Target, a nucleotidyltransferase domain-containing protein from Methanomicrobiales: MGKPVLTELFKTEERIRILRYVAGQRQVTTTAVAGATETSKPLVSRYLRLLVKGGFCTQRGRAYTWNENARSLAVKRLLNIDLLAAAVPLPEWSRGIGIYGSYAEGTNTADSDLDLWVLVDEYTPDLEIPAARVEKDASAAAGTEANLLILTPERLSDLRETDQPFYTSLIRSSVTLEGASIDNA

Starting binder, a nanobody (VHH): QVQLVESGGGLVQAGGSLRLSCAVSGRTFSLYAMGWFRQAPGKEREFVAGIGPLGVLTYVADSAKGRFTISRDNAKNSVYLQMDSLKPEDTALYYCAATIGFLFRGAGNPRKYDYWGQGTQVTVSS

Structure prediction before any mutation:
Amino acid sequence: MGKPVLTELFKTEERIRILRYVAGQRQVTTTAVAGATETSKPLVSRYLRLLVKGGFCTQRGRAYTWNENARSLAVKRLLNIDLLAAAVPLPEWSRGIGIYGSYAEGTNTADSDLDLWVLVDEYTPDLEIPAARVEKDASAAAGTEANLLILTPERLSDLRETDQPFYTSLIRSSVTLEGASIDNA
Amino acid sequence: QVQLVESGGGLVQAGGSLRLSCAVSGRTFSLYAMGWFRQAPGKEREFVAGIGPLGVLTYVADSAKGRFTISRDNAKNSVYLQMDSLKPEDTALYYCAATIGFLFRGAGNPRKYDYWGQGTQVTVSS
Repeated sequence: MGKPVLTELFKTEERIRILRYVAGQRQVTTTAVAGATETSKPLVSRYLRLLVKGGFCTQRGRAYTWNENARSLAVKRLLNIDLLAAAVPLPEWSRGIGIYGSYAEGTNTADSDLDLWVLVDEYTPDLEIPAARVEKDASAAAGTEANLLILTPERLSDLRETDQPFYTSLIRSSVTLEGASIDNA
Repeated sequence: QVQLVESGGGLVQAGGSLRLSCAVSGRTFSLYAMGWFRQAPGKEREFVAGIGPLGVLTYVADSAKGRFTISRDNAKNSVYLQMDSLKPEDTALYYCAATIGFLFRGAGNPRKYDYWGQGTQVTVSS
């Protein structure tokens, strides 16, 4: 019988730092986590065992692998949204900003790109430089390459007509961080 | 699916000029950032130039700066690579590539591009 896993999962700032790091890696060791999070090895070891007992990780030897079960996906999605909502505020020139793809689904790994969208009324050339700044800031926050897709209602309609697999994936996975959503467009 | 067709390759003497074109199928051309890559025999594919969806931001590899210019004409669904002051080292198969969205620091990474043409050969004689 285990204790309530949610309480122990988020108990301290140190545990949350470990969780963010571990959930973002394909595989870790106690030593690698302790170094990356500047946390003691005994604390890291105890927490990794908690993650294994809770079903979030699978241990083989000294390696811990992040699982892709329902609860692990939900936790990673929460961590991604929490990080990016703070780091990527709604630009004044846009109506909405969000994520899609692996970060939105909680399936992202260390090699994954961060996929973002912004919704604007019209896509004009003067938006490209401000958009590059949003992409740069998101990339810095996530520690990975970010890709920004600038959307209008017309561009969404065009995607639906000419690249339906991409459109379907975009709409299905989309998570709005702030402002207007794209799934009503 | 998007299709990309390069043209304008050929044989040219060193110091000469050549203009490559890439025609992109469909009415969604303005959704794509575009790149030019090249591959010489026995070498890795390398980035040459990239351009954002509306042509405001351009990126040119150091080996091509001052000699090559990338541009696009969204009305004609085409992207161009103007190559001036050509050198024998520019001899390669040149590829056009596309990806949905916006390019930033990843313009030079071929993994970022979802669609590729078949290439057009450029040969620069000494």

Residues are numbered sequentially along each chain, not by an antibody scheme. The site on the target comprised a helical stretch from P125 to K136, a strand from N147 to I150, helical residues from E154 to F166, and loop residues including D113, Y123 and E145. The binder's CDR1 lay near target R155 and D158, CDR2 near P125 and E128, and CDR3 along the strand and the adjoining helix.

All structures and changes in binding described here were predicted, not measured. Each variant was compared with the template, the best design up to that point.

## Variant 1: T28L and G52S

In CDR1, T28 packed against target D158 and T162, while G52 in CDR2 only grazed target E128. The double mutant ranked far better and became the template.

L28 kept the same partners, S52 formed a hydrogen bond to E128, and binder R27 gained a salt bridge to D158. A small hydroxyl group suits a nearby carboxylate, so the serine was a plausible contributor, but neither mutation was tested alone.

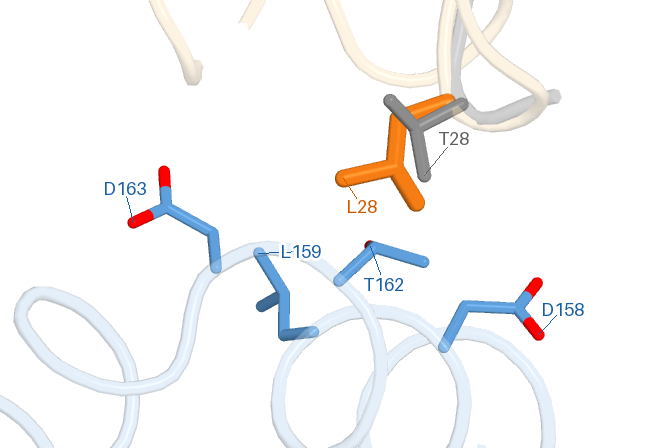
T28L near target D158 and T162, with the old side chain in gray, the new one in orange and target residues in blue. Only one of the repeated predictions is pictured each time, with dashes for its possible hydrogen bonds; the text follows the consensus of the predictions, so the two can differ.

## Variant 2: K112S

K112 in CDR3 formed salt bridges with target D113 and E145 and a hydrogen bond with N147. Serine was predicted to be tolerated, with no real gain, and the template stayed.

S112 made only a hydrogen bond to E145, while binder R105 picked up packing against target K136. The lost salt bridges may have been worth little, as is common when water competes for the charges.

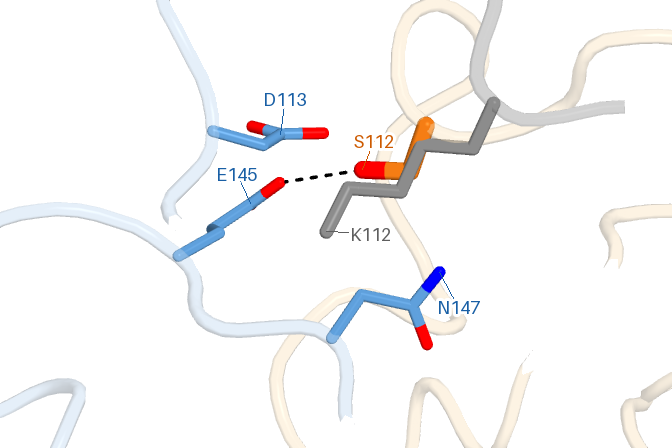
K112S beside target D113, E145 and N147.

## Variant 3: L28T and L54E

L28 lay against target D158 and T162. L54 in CDR2 packed on target Y123, T124, P125 and E128, and its backbone hydrogen-bonded to E128. Computed binding went down, and both mutations were dropped.

The restored T28 touched the same residues as the leucine. E54 kept the backbone bond but lost T124, and binder P53 lost contact with Y123. A carboxylate near E128 could be repelled, although the simultaneous reversion at 28 left the cause uncertain.

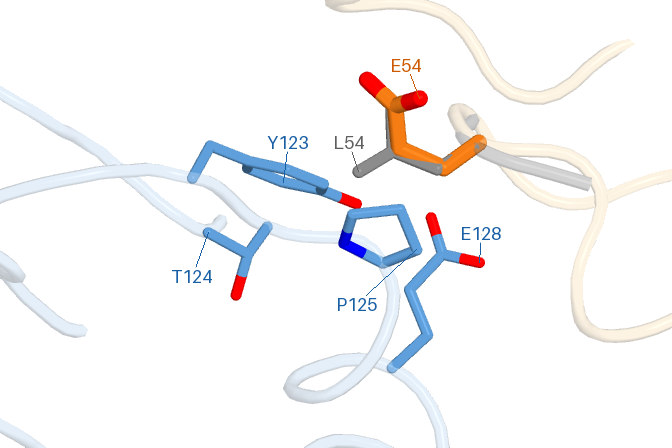
L54E beside target Y123, T124, P125 and E128.

## Variant 4: K112R

The lysine that paired with target D113 and E145 and bonded to N147 was replaced by arginine. This variant ranked about the same and was not kept.

R112 reproduced the salt bridges and the hydrogen bond. Since lysine, arginine and serine performed alike, positive charge here appeared to be optional.

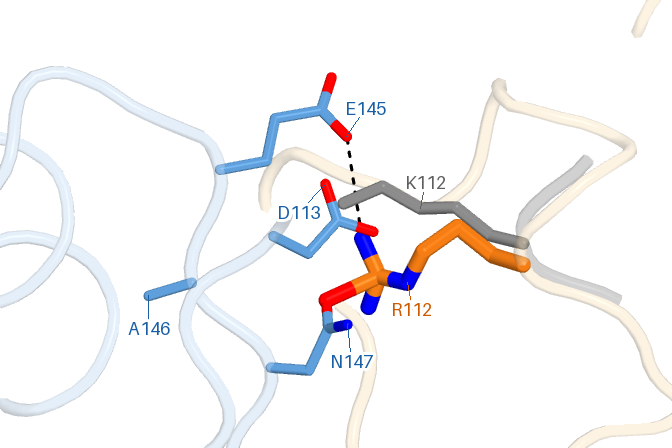
K112R with target D113, E145 and N147.

## Variant 5: F104W

In the template, F104 of CDR3 rested on target E135 and E145. Tryptophan was computed to be neutral, so phenylalanine remained.

W104 packed on target A132 instead and made a backbone hydrogen bond to E135, while binder L28 lost contact with target T162. The larger ring seemed to exchange contacts without improving the fit.

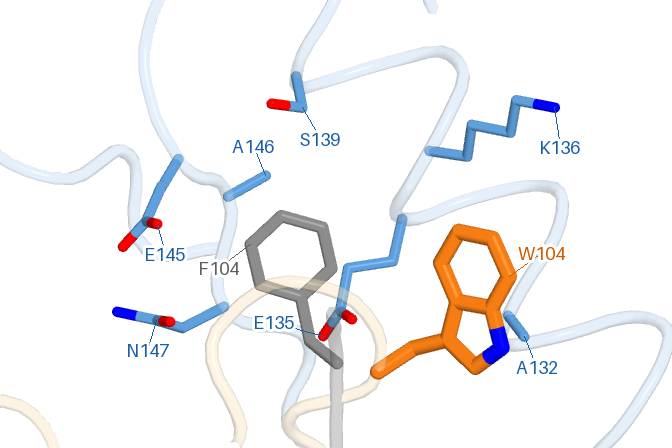
F104W among target A132, E135, K136 and E145.

## Variant 6: S52H

S52 in CDR2 was hydrogen-bonded to target E128. Histidine was predicted to be severely damaging and was rejected.

H52 packed against E128 without that bond. Binder L57 gained contacts with target E128 and I129, but in CDR1, L28 lost target D158 and T162, and L31 lost L159. Such distant losses suggested that the ring was too bulky for this position and shifted the whole binder.

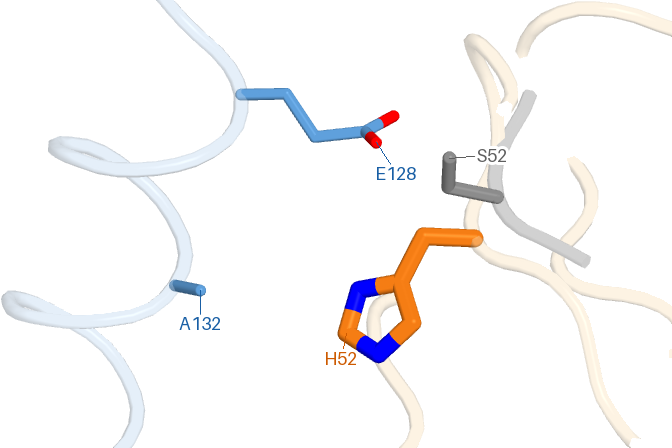
S52H next to target E128 and A132.

## Variant 7: S30I

S30 in CDR1 touched the target through a backbone hydrogen bond to R155. With isoleucine, computed binding was essentially unchanged, and serine was retained.

I30 had no persistent contact with the target. The backbone bond was apparently dispensable, and the added hydrophobic group found nothing to cover.

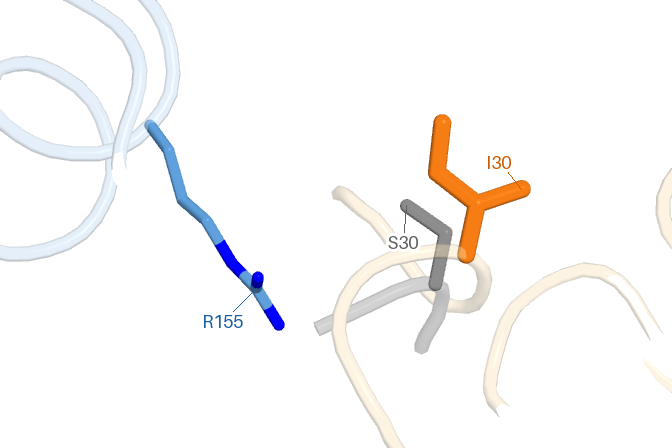
S30I near target R155.

## Variant 8: L54V

This mutation shortened the CDR2 leucine that lay across target Y123, T124, P125 and E128. It ranked worse, leaving the template in place.

V54 lost T124 but kept the other contacts, including the backbone bond to E128. Valine branches right next to the main chain and may have suited this loop poorly, though the contacts alone did not establish a cause.

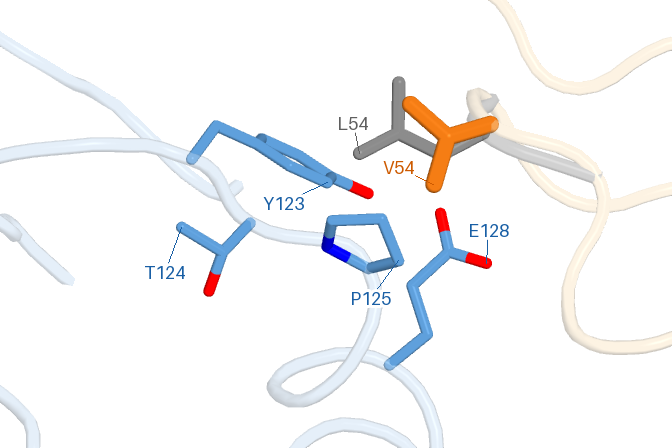
L54V against target Y123, T124, P125 and E128.

## Variant 9: L57Y

L57 in CDR2 made only glancing contact with target E128, I129 and A132. Tyrosine was computed to be unfavorable and was discarded.

Y57 packed more fully on E128 and A132, so closer contact did not bring a better prediction. The ring may have crowded the helix or shielded the E128 carboxylate from water without compensation.

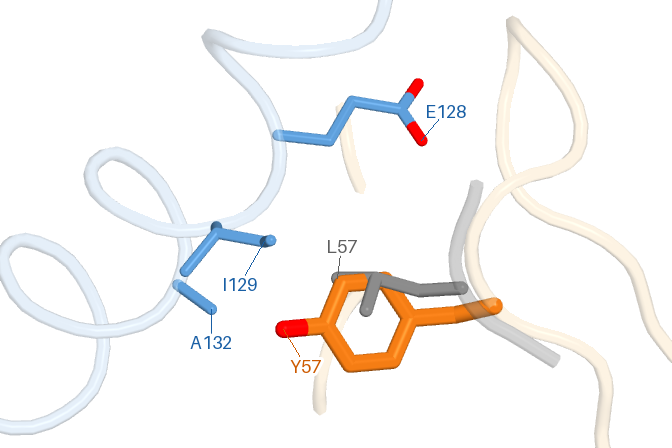
L57Y facing target E128, I129 and A132.

## Variant 10: G101I

G101 in CDR3 sat by the target strand, scarcely reaching L148 and L149. Computed binding went up with isoleucine, and this variant became the template.

I101 packed on target N147 and L149, probably covering strand surface that glycine had left open. It may also have stiffened the loop. CDR1 rearranged as well: L31 gained packing on target Y123 and a backbone bond to R155, while the contacts of binder R27, L28 and S30 with target E161, T162 and R155, respectively, were lost. In CDR2, L57 now packed on target E128.

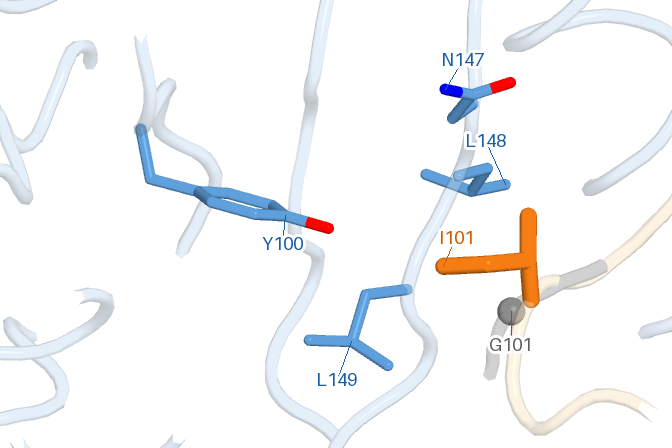
G101I beside target N147, L148 and L149.

## Variant 11: R105Q

R105 in CDR3 made a backbone hydrogen bond to target E135 and held its positive charge near target K136. Glutamine ranked level with the template and was not adopted.

Q105 kept the bond and packed on K136. Binder R27 regained its salt bridge to target E161, and F104 lost its packing on E135. Any repulsion between the like charges was presumably weak, or its relief was offset elsewhere.

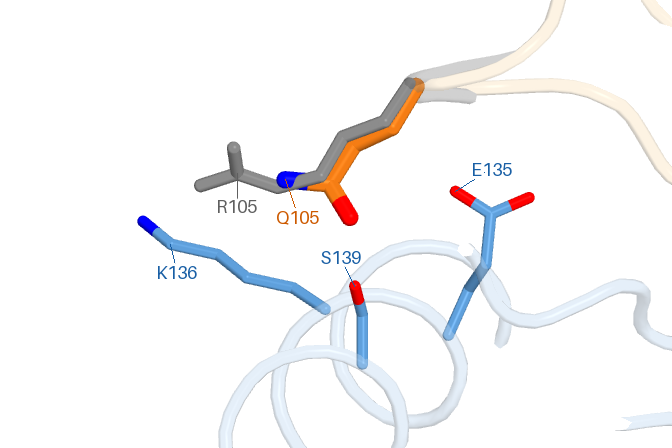
R105Q near target E135 and K136.

## Variant 12: F102W

F102 in CDR3 sat between the target's helix and strand, touching E128, A131, A132, L148 and I150, and its backbone hydrogen-bonded to that of L148. Tryptophan was predicted to be tolerated without advantage, so the template stood.

W102 preserved the backbone pairing, hydrogen-bonded to target Y123 and traded E128 for E135. Binder L28 gained target R155, but V56 and L57 lost their packing on target I129 and E128. The pocket evidently accepted a larger ring, perhaps at the expense of CDR2.

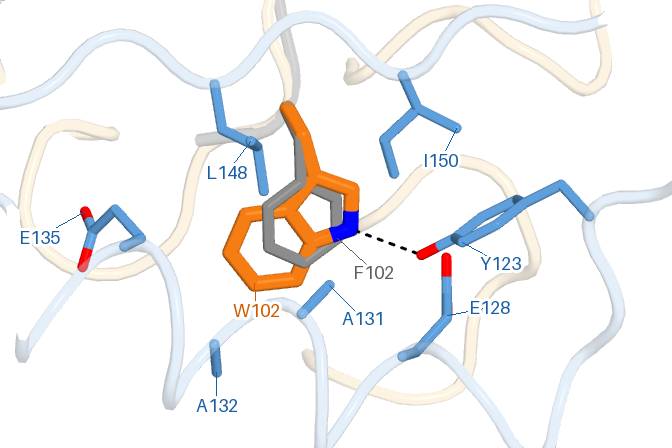
F102W among target Y123, A131, A132, L148 and I150.

## Variant 13: L28P

By this stage L28 in CDR1 packed on target E154 and D158. Proline left computed binding about where it was, and leucine stayed.

P28 made no lasting contact, and binder L31 and F104 lost packing on target Y123 and E135, respectively. Leucine at 28 therefore seemed to contribute little in this template.

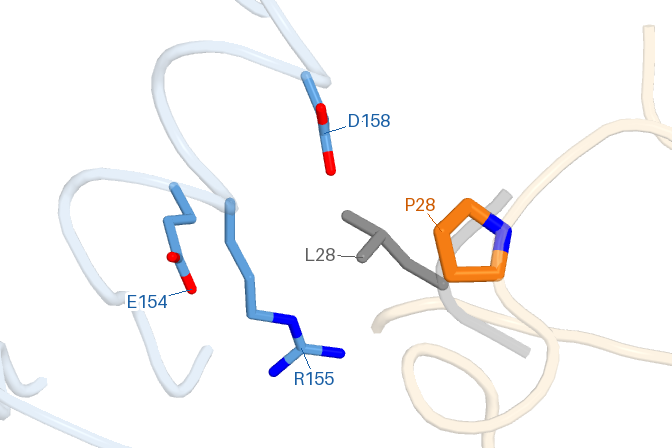
L28P near target E154, R155 and D158.

## Variant 14: L31N and Y32F

In CDR1, L31 packed on target Y123 and R155 and made a backbone bond to R155, which Y32 merely brushed. Together the mutations were computed to be neutral, and neither was carried forward.

N31 kept both interactions with R155 but lost Y123, and F32 had no stable contact. Unless the two effects canceled, neither the hydrophobic side chain at 31 nor the hydroxyl at 32 mattered much.

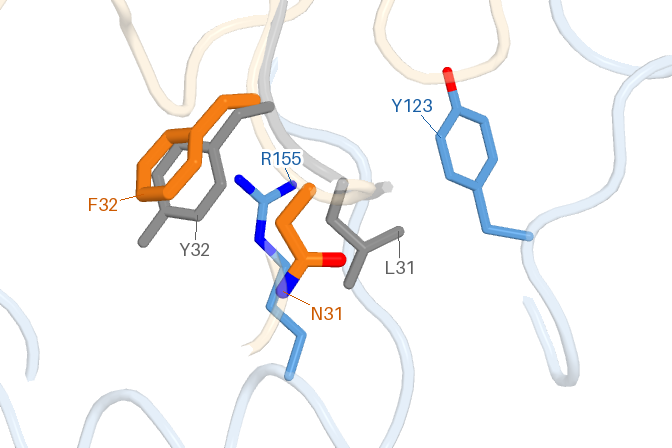
L31N and Y32F near target Y123 and R155.

## Variant 15: L54Y

L54 now packed on target Y123, T124 and P125, with its backbone still bonded to E128. The tyrosine variant ranked about the same and did not replace the template.

Y54 kept all of these except T124. Because valine had lost T124 too and ranked worse, that contact alone was unlikely to decide the outcome. There was apparently room for a ring, but no reward for it.

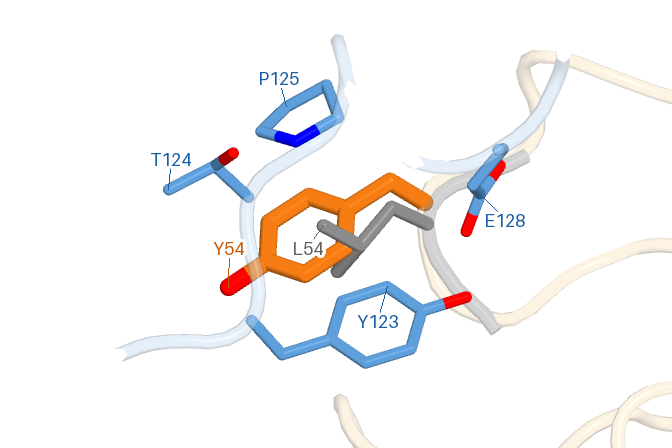
L54Y alongside target Y123, T124, P125 and E128.

## Variant 16: L54A

The same leucine, lying over target Y123, T124 and P125, was cut back to a methyl group. The mutation was predicted to be advantageous and entered the template.

A54 kept only the packing on P125 and the backbone bond to E128, and binder F104 lost its packing on target E135. The contacts did not explain the gain. Possibly alanine let the loop settle with less strain than leucine or tyrosine, while avoiding valine's branching and glutamate's charge, although those last two were tested on an earlier template.

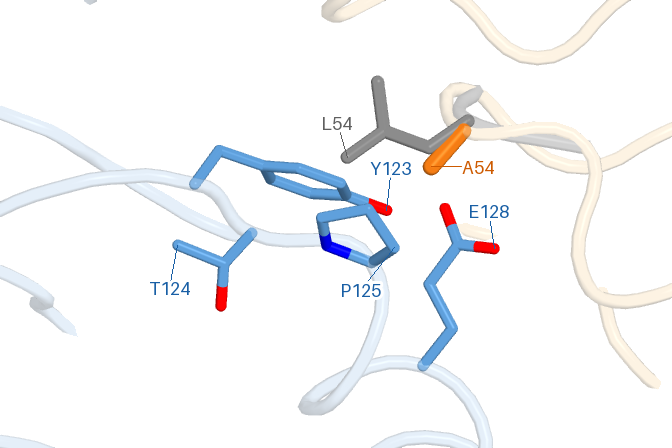
L54A with target Y123, T124, P125 and E128.

## What the predictions favored

The best design carried T28L, G52S, L54A and G101I. It ranked far better than the starting nanobody, and its interface was predicted with confidence.

Final sequence: QVQLVESGGGLVQAGGSLRLSCAVSGRLFSLYAMGWFRQAPGKEREFVAGISPAGVLTYVADSAKGRFTISRDNAKNSVYLQMDSLKPEDTALYYCAATIIFLFRGAGNPRKYDYWGQGTQVTVSS

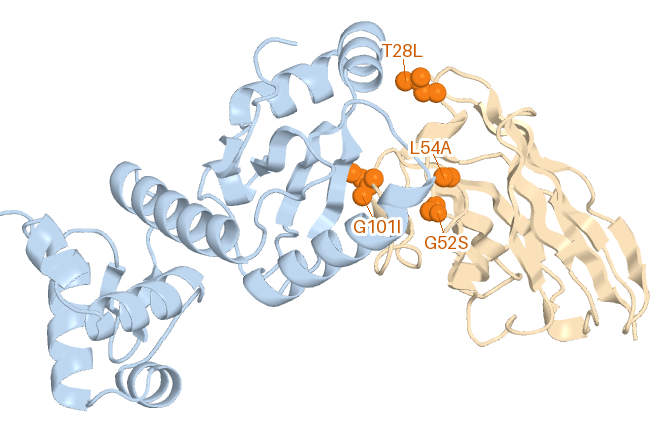
The whole final complex, with the target in pale blue, the binder in pale orange and side chains that differ from the start as orange spheres.

Along the target strand, the predictions favored hydrophobic CDR3 side chains: isoleucine at 101 against N147 and L149, and an aromatic ring at 102 between A131, A132, L148 and I150, with its backbone paired to L148. Binder I100 also covered target L149 and F166, but was never varied.

Around target E128 and P125, they favored a compact CDR2, with a small hydrogen-bonding serine at 52, alanine at 54, and backbone bonds to E128 from 54 and 56. Binder positions 28, 30 to 32, 104, 105 and 112 accepted substitutions with little predicted effect, even when salt bridges were lost.

The changes to avoid, according to the predictions, all lay in CDR2 near target E128: histidine at 52 above all, tyrosine at 57, valine at 54 and, less certainly, glutamate at 54.